Reading mutations in a minibinder for a DUF3240 protein

A tryptophan stands out at this site, sharing a helix with a methionine, near a loop that carries phenylalanine, arginine and aspartate. The target is a DUF3240 domain-containing protein from Chromatiales, possibly shown here as a single domain, and the binder is a helical protein of 85 residues.

Target sequence: MNATRLDDIQEEENEALLTLVLPPALSDMLVDWLLEQPEVEGFISLPVNGHGGSEHSMSAAEKVAGYRKGWMVQTHMPQKAACELLGRLKQQFRGSDVHYWMMPLIVGGHLE

Starting binder: MSELEEKALSLLSKEDIKELIQIAKDLAKEFEGKAIQYNWSPEEGERLFFAGFQYKVQKFANEKGLSPEEGTIIAEYFKAAIEAQ

In silico complex, binder last:
Amino acid sequence: MNATRLDDIQEEENEALLTLVLPPALSDMLVDWLLEQPEVEGFISLPVNGHGGSEHSMSAAEKVAGYRKGWMVQTHMPQKAACELLGRLKQQFRGSDVHYWMMPLIVGGHLE
Amino acid sequence: MSELEEKALSLLSKEDIKELIQIAKDLAKEFEGKAIQYNWSPEEGERLFFAGFQYKVQKFANEKGLSPEEGTIIAEYFKAAIEAQ
């Protein structure tokens, strides 16, 4: 019964996808910090272009181009763990202009 | 003499202060290179430097068994001291 398996996964883990976007200059520090966090089993990262938002934080080149360079990190973990991680992130990276959001993760895994 | 200075210095040994000064100097050198690489405005460079420094101070505080609130006190003191130069 496949519905029971999905319910078990959803109930048992209550997983969320945590996404972080930050200035690329701080990416090494954030990566180092994330690797020290017990909740983080792994993550992926990629360069992104941020559109909209405040021009206050944009370089001269970014103001001409009309977007700001960003570094995006995605990782998943139980939702409660993600909230606790965010609390620590906010204190450790005050003033960094890190943007964050979560989405529910229906199921995750890997094919062995 | 500010309350911030008293609070911050009460948390740190003389060796701790020397280490944090060196951390700030090393970070400033690193961020001089990043400022060129990313073509930062002076305002963005300053903001990013202090964001990075905030992280370094919190890491230092954690390794010394200090709380995040104590780390914030230290970071704010060093930020004020650096800005007064």
């Amino acid at each position: 019964m496949n519905a029971t398996r999905l319910d078990d996964i959803q109930e048992e883990e209550n997983e969320a996808l945590l996404t972080l976007v930050l200035p690329p200059a701080l990416s090494d520090m954030l990566v180092d910090w994330l690797l020290e966090q017990p909740e983080v089993e792994g993550f992926i990262s990629l360069p992104v272009n941020g559109h909209g938002g405040s021009e206050h934080s944009m370089s001269a080149a970014e103001k001409v181009a009309g977007y700001r360079k960003g570094w995006m990190v995605q990782t998943h973990m139980p939702q409660k763990a993600a909230c606790e991680l965010l609390g620590r992130l906010k204190q450790q990276f005050r003033g960094s202009d890190v943007h964050y959001w979560m989405m529910p993760l229906i199921v995750g895994g890997h094919l062995e | 003499m500010s309350e911030l200075e008293e609070k911050a210095l009460s948390l740190l040994s003389k060796e701790d202060i020397k280490e944090l000064i060196q951390i700030a100097k090393d970070l400033a050198k690193e961020f001089e290179g990043k400022a060129i690489q990313y073509n930062w405005s002076p305002e963005e460079g300053e903001r990013l430097f202090f964001a990075g420094f905030q992280y370094k101070v919190q890491k230092f505080a954690n390794e010394k068994g200090l709380s995040p609130e104590e780390g914030t006190i230290i970071a704010e003191y060093f930020k004020a001291a650096i800005e007064a130069q």

All structures and binding outcomes here are computed, not measured. Every mutation is in the binder, and each mutant is made from and compared with the reference, meaning the best design so far.

1. Q: The p.Gln58Leu mutant and the reference are predicted to bind the target about equally. True or false?
A: False; it is predicted to bind worse and is dropped. Gln58, in the binder's third helix, rests against target Gln92. Leucine replaces a polar amide with a branched hydrocarbon, which may suit that neighbour less well. The mutant has no reliable modelled placement, so its contacts cannot settle the cause.

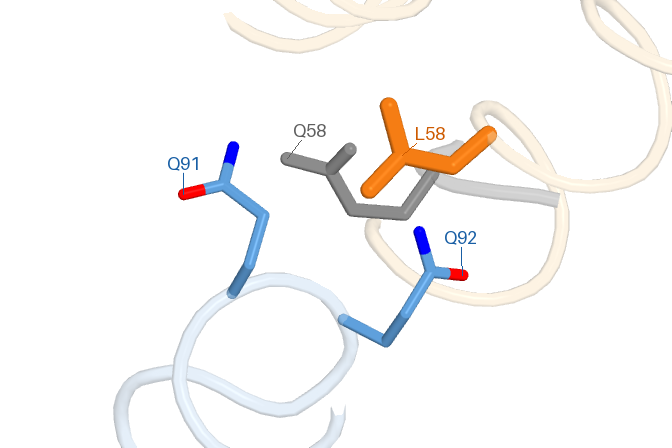
The p.Gln58Leu mutation near target Gln91 and Gln92, with the old side chain gray, the new one orange and target residues blue. In every panel, a dashed line is a polar contact in that particular model; the discussion ignores those that don't recur across predictions.

2. Q: Is p.Leu27Ile + p.Thr72Ile predicted to bind worse than the reference?
A: Yes, far worse, and neither mutation is kept. Leu27 in the binder's second helix only grazes target Met29, as Thr72 in the fourth does target Arg94. Isoleucine moves the branch point at one position and removes a hydroxyl at the other. The modelled complex is too uncertain to interpret, and neither mutation can be blamed alone.

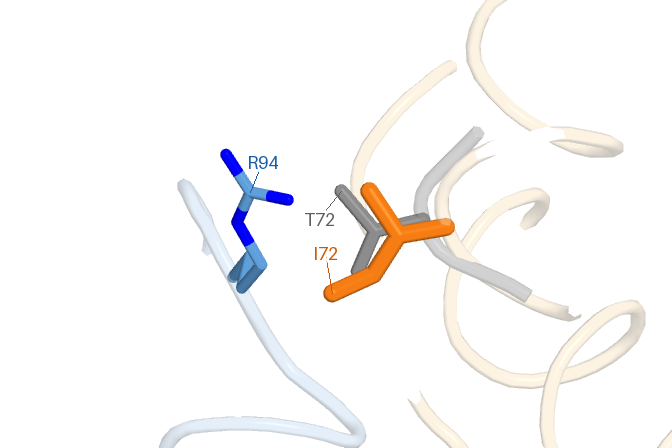
The p.Thr72Ile mutation beside target Arg94.

3. Q: What does p.Asn39Gly do to predicted affinity?
A: It leaves it about unchanged, so the reference stands. Asn39, in a binder loop, brushes target Ser59, Ala60 and Ala61, while glycine keeps only a faint touch on Ser59. The side chain seems to contribute little here.

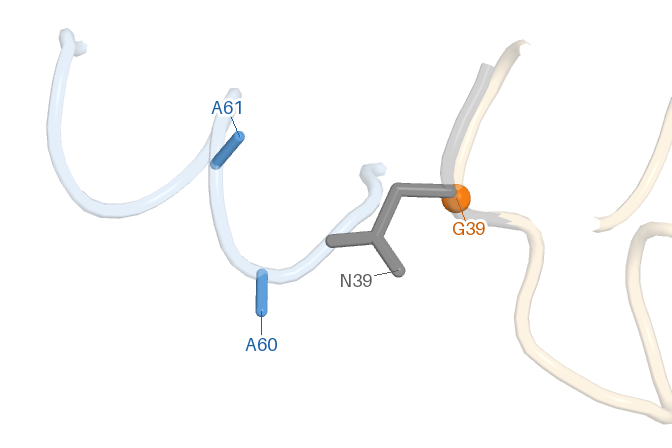
The p.Asn39Gly mutation beside target Ala60 and Ala61.

4. Q: Predict the effect of p.Gln54His on complex formation.
A: Complex formation is predicted to be strongly favoured, and this mutant becomes the reference. Like glutamine, histidine at this third-helix position hydrogen-bonds to the backbone of target Gln91 and lies against target Arg94. Binder Ala51 also gains contact with target Gly95. A flat, rigid ring may hold the same bond while seating the helix more snugly against the target loop.

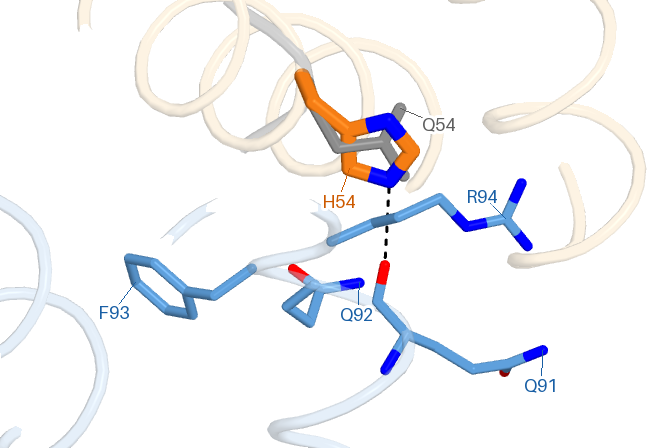
The p.Gln54His mutation with target Gln91, Gln92, Phe93 and Arg94.

5. Q: Is p.Glu44Tyr + p.Gln58Met expected to outperform the reference at binding?
A: Yes, it is predicted to bind better, and both mutations are carried forward. In the third helix, Tyr44 keeps glutamate's contact with target Ser57 and also reaches target Asp97, hydrogen-bonding to it. Binder Arg47 gains a salt bridge to that aspartate. Met58 still touches target Gln92 but lacks glutamine's hydrogen bond to it. Removing a negative charge near Asp97 plausibly helps, though this pair cannot show which mutation earns the gain.

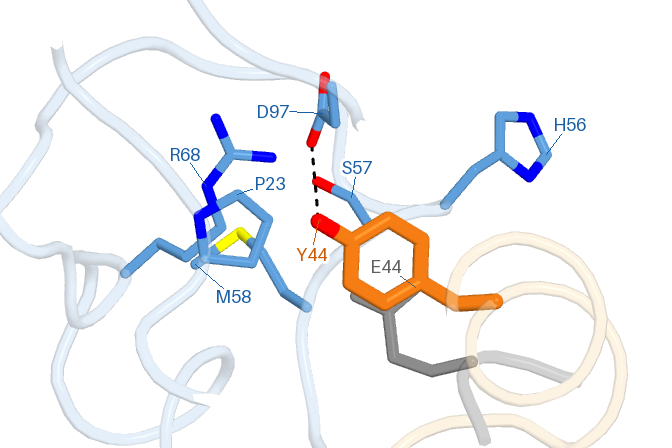
The p.Glu44Tyr mutation among target residues including Ser57, Arg68 and Asp97.

6. Q: The p.Tyr55Met mutant and the reference have about equal predicted affinity. True or false?
A: False; the mutant's is lower, and Tyr55 stays. From the third helix, this tyrosine meets the hydrophobic patch of target Met29, Trp33 and Phe93. Methionine reaches the same residues and adds target Gln92, but a flexible chain probably fits those aromatic neighbours less well than a broad ring.

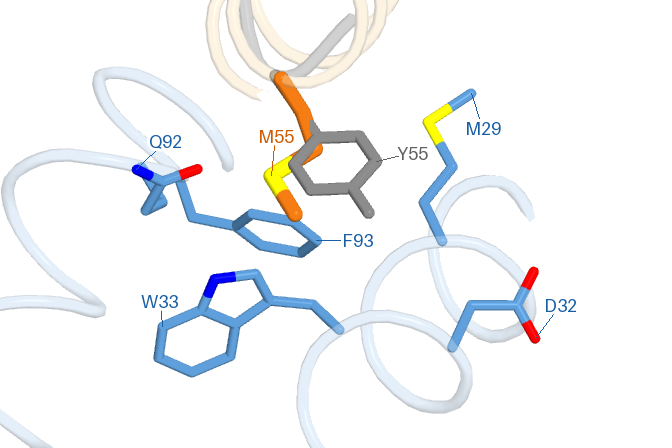
The p.Tyr55Met mutation facing target Met29, Trp33, Gln92 and Phe93.

7. Q: On the current reference, is p.Asn39Gly predicted to bind worse?
A: No, it is about equivalent and is not adopted. The binder's loop asparagine again only skims target Ser59, Ala60 and Ala61, and glycine stays lightly in touch with Ser59 and Ala60. Such glancing contacts apparently cost little to trim.

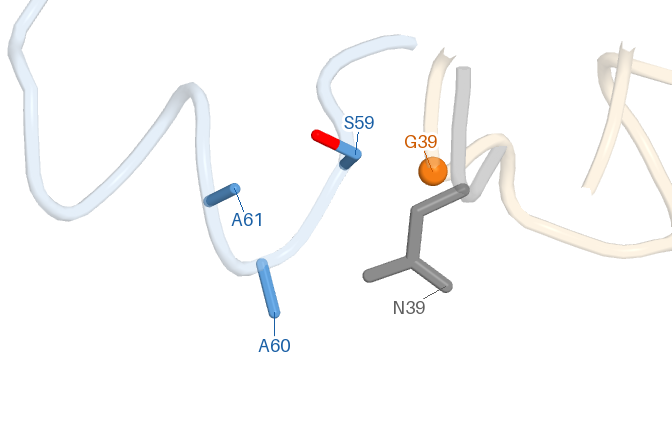
The p.Asn39Gly mutation near target Ser59, Ala60 and Ala61.

8. Q: What does p.Tyr55Leu do to predicted affinity?
A: It lowers it sharply, and the mutant is discarded. Leucine retains tyrosine's partners, target Met29, Trp33 and Phe93, and binder Arg47 even gains contact with target Gly95. The contacts alone therefore do not explain the loss. With methionine also falling short, the likely lesson is that this patch needs the reach and flat face of a ring, and short, branched leucine supplies neither.

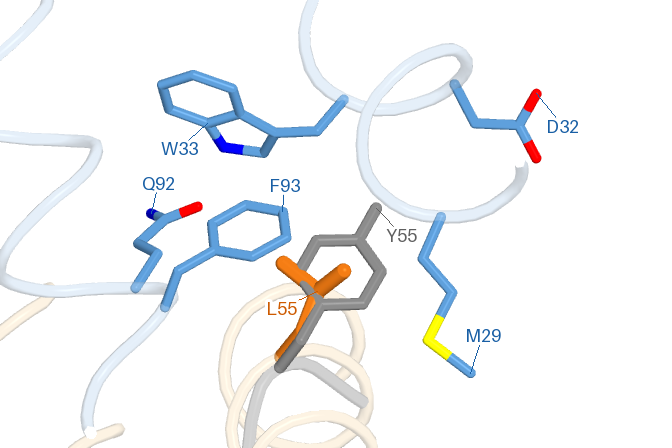
The p.Tyr55Leu mutation facing target Met29, Trp33 and Phe93.

9. Q: Predict how p.Leu27Phe affects complex formation.
A: Complex formation is predicted to be disfavoured, so Leu27 remains. Phenylalanine turns a marginal touch on target Met29 into real contact. However, Phe31, a turn along the binder's second helix, loses both target Leu26 and Met29. The added ring appears to displace a more useful one.

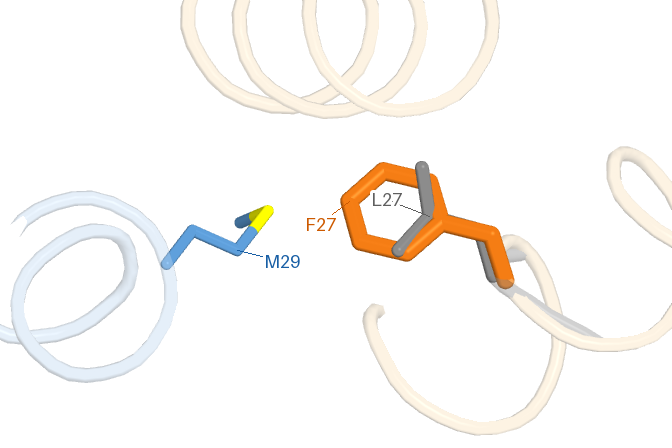
The p.Leu27Phe mutation beside target Met29.

10. Q: Is p.His54Gln expected to outperform the reference?
A: No, it is predicted to bind far worse, and histidine stays. Glutamine preserves the hydrogen bond to the backbone of target Gln91 and the contact with target Arg94, but lets go of target Gln92. Binder Tyr44 also loses target Ser57, and binder Ala51 loses target Gly95. This reversal supports the idea that the ring helps seat the whole third helix.

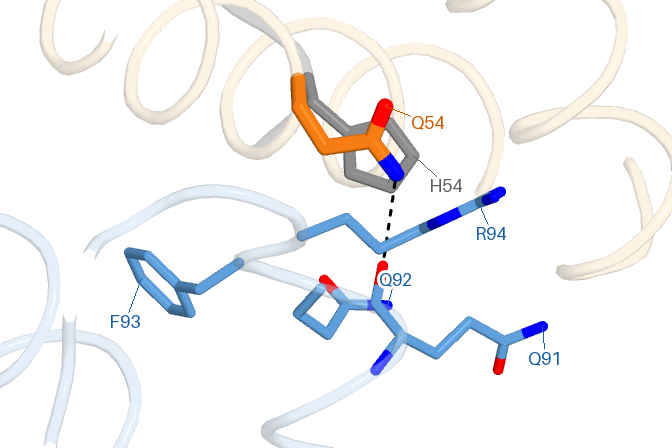
The p.His54Gln mutation with target Gln91, Gln92, Phe93 and Arg94.

11. Q: The p.Gly52Asn mutant and the reference are predicted to bind about equally. True or false?
A: False; the mutant is predicted to bind far worse and is set aside. Gly52, in the third helix, sits just within reach of target Leu26 and Met29. Asparagine presses against Met29, while binder Phe31 loses both those residues and binder Lys34 loses contact with target Ala25. Glycine probably leaves room for a close approach that a polar side chain obstructs.

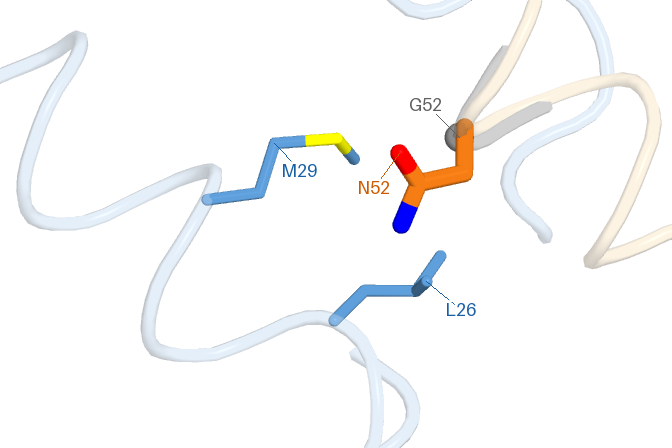
The p.Gly52Asn mutation near target Leu26 and Met29.

12. Q: Is p.Tyr44Ser predicted to bind worse than the reference?
A: Yes, it is worse, so Tyr44 is retained. Serine has a hydroxyl but is too short to reach target Asp97, and it merely brushes target His56 and Ser57. Binder Arg47 also loses its salt bridge to Asp97 and its hydrogen bond to the backbone of target Gly95. Tyrosine may help hold this polar network together.

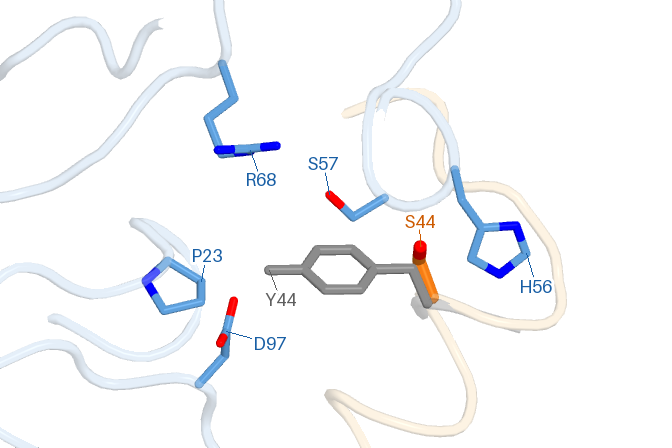
The p.Tyr44Ser mutation among target residues including His56, Ser57 and Asp97.

13. Q: What does p.Met58Thr do to predicted affinity?
A: It lowers it, and Met58 stays. Threonine trades methionine's packing against target Gln92 for a hydrogen bond to the same residue. An exposed hydrogen bond competes with water and may not repay the lost surface. Since leucine also fared poorly here in an earlier background, a long, unbranched chain seems to fit best.

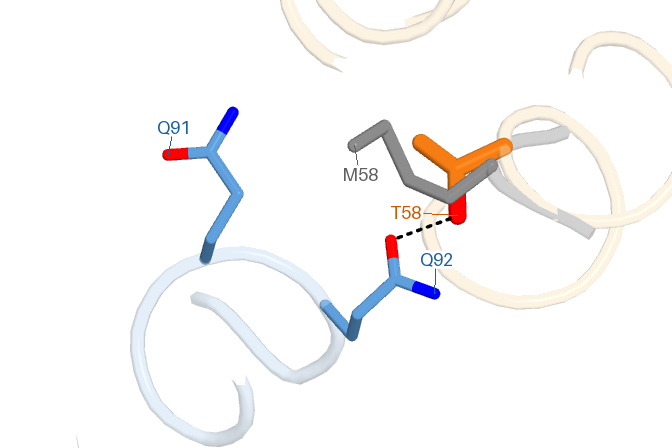
The p.Met58Thr mutation beside target Gln91 and Gln92.

14. Q: Predict the effect of p.Tyr44Phe on complex formation.
A: Complex formation is predicted to be disfavoured, and the reference is unchanged. Phenylalanine still rests on target Ser57 but loses both the hydrogen bond and the contact with target Asp97. Binder Tyr38 meanwhile leaves target Ala25 and gains a backbone hydrogen bond to target Ser59. Taken with the serine mutant, this suggests that position 44 needs both the hydroxyl and the ring that delivers it.

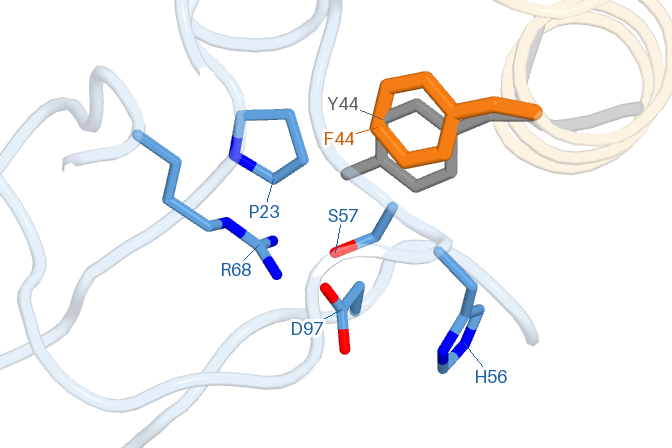
The p.Tyr44Phe mutation among target residues including Ser57, Arg68 and Asp97.

15. Q: Is p.Arg47Leu expected to outperform the reference?
A: No, its predicted binding is weaker, so Arg47 is kept. This third-helix arginine forms a salt bridge with target Asp97 and hydrogen-bonds to the backbone of target Gly95. Leucine can do neither and hardly reaches them, and binder Ala51 loses Gly95 too. This acidic end of the target loop appears to need a long, positive partner.

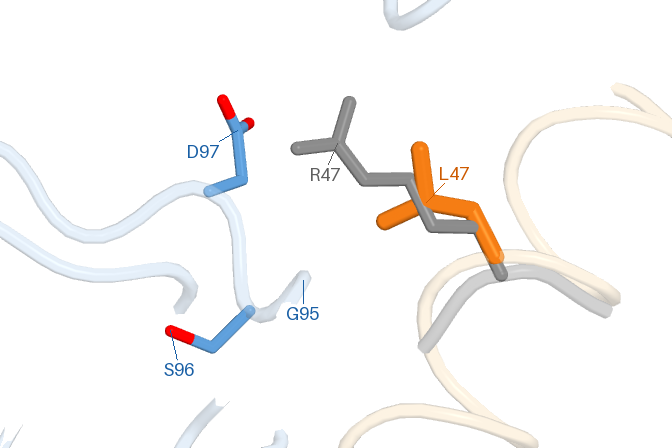
The p.Arg47Leu mutation facing target Gly95, Ser96 and Asp97.

16. Q: The p.Lys34Tyr mutant and the reference have about equal predicted affinity. True or false?
A: False; the mutant's is higher, and it becomes the reference. In the second helix, tyrosine gives up lysine's hydrogen bond to the backbone of target Ala25 but still lies against that residue. Binder Tyr38 shifts from Ala25 to target Lys69, binder Asn39 settles against target Ala61, and binder Ser41 hydrogen-bonds to the backbone of target Ser57, which binder Tyr44 no longer touches. The gain may come from this resettling of the neighbouring binder loop.

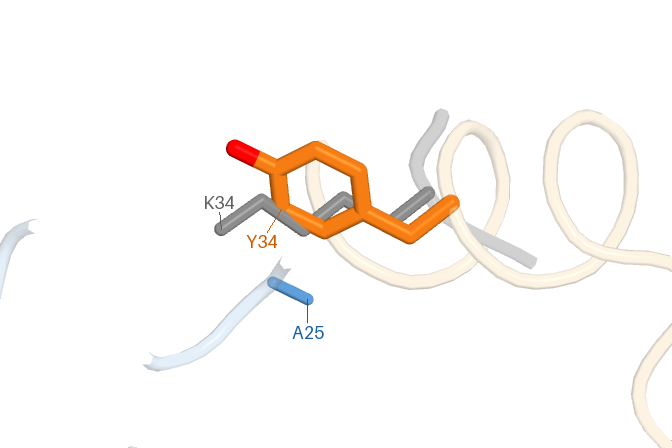
The p.Lys34Tyr mutation beside target Ala25.

17. Q: Is p.His54Asp predicted to bind worse than the reference?
A: Yes, it is worse and is not kept. Aspartate forms a salt bridge with target Arg94 but gives up histidine's packing and its hydrogen bond to the backbone of target Gln91. Binder Glu76 loses its own salt bridge to Arg94, and binder Met58 loses target Gln92. The new charge pair seems only to replace an existing one, at the cost of the ring's fit.

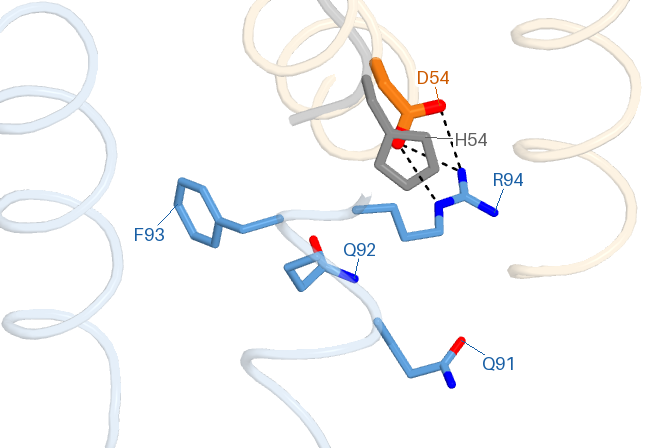
The p.His54Asp mutation with target Gln91, Gln92, Phe93 and Arg94.

18. Q: What does p.Ile23Ala do to predicted affinity?
A: It leaves it about unchanged, and the reference stands. Neither side chain at this second-helix position makes lasting contact with the target, which probably explains the indifference.

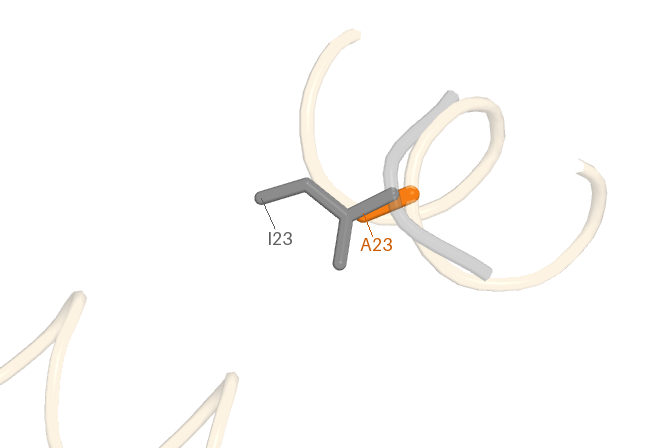
The p.Ile23Ala mutation, with no target residue close enough to draw.

The best design overall is mutant 16, carrying p.Lys34Tyr + p.Glu44Tyr + p.Gln54His + p.Gln58Met. Its interface is modelled with confidence, and it is predicted to bind far better than the starting design.

Final binder: MSELEEKALSLLSKEDIKELIQIAKDLAKEFEGYAIQYNWSPEYGERLFFAGFHYKVMKFANEKGLSPEEGTIIAEYFKAAIEAQ

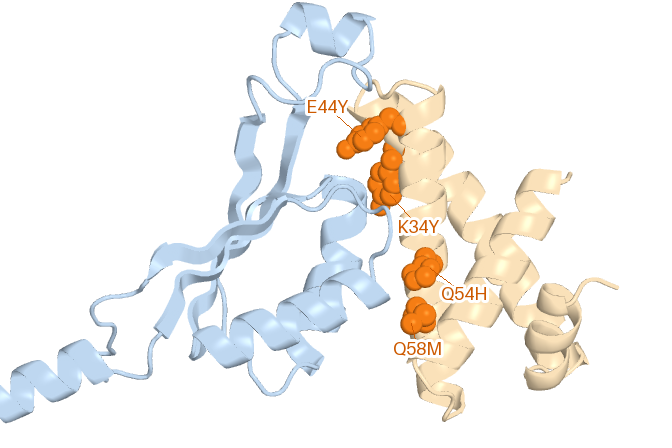
The final complex, with the target pale blue, the binder pale orange and the side chains that differ from the start as orange spheres.

The predictions favour an interface carried mainly by the binder's third helix. Tyr55 supplies an aromatic face for target Met29, Trp33 and Phe93. His54 combines a ring against target Gln92 and Arg94 with a hydrogen bond to the Gln91 backbone, leaving binder Glu76 to pair with Arg94. Target Asp97 is best served by a long hydroxyl donor, Tyr44, and a positive charge, Arg47. Position 58 seems to prefer an unbranched chain beside target Gln92. In the second helix, the models favour tyrosine at 34 against target Ala25, with Phe31 covering target Leu26 and Met29.

They argue against added bulk at binder positions 27 and 52, aliphatic replacements at 47 and 55, glutamine or aspartate at 54, and loss of either the ring or the hydroxyl at 44. Positions 23 and 39 tolerated smaller residues where tested. Above all, a new contact is worth little in these predictions if it dislodges established ones nearby.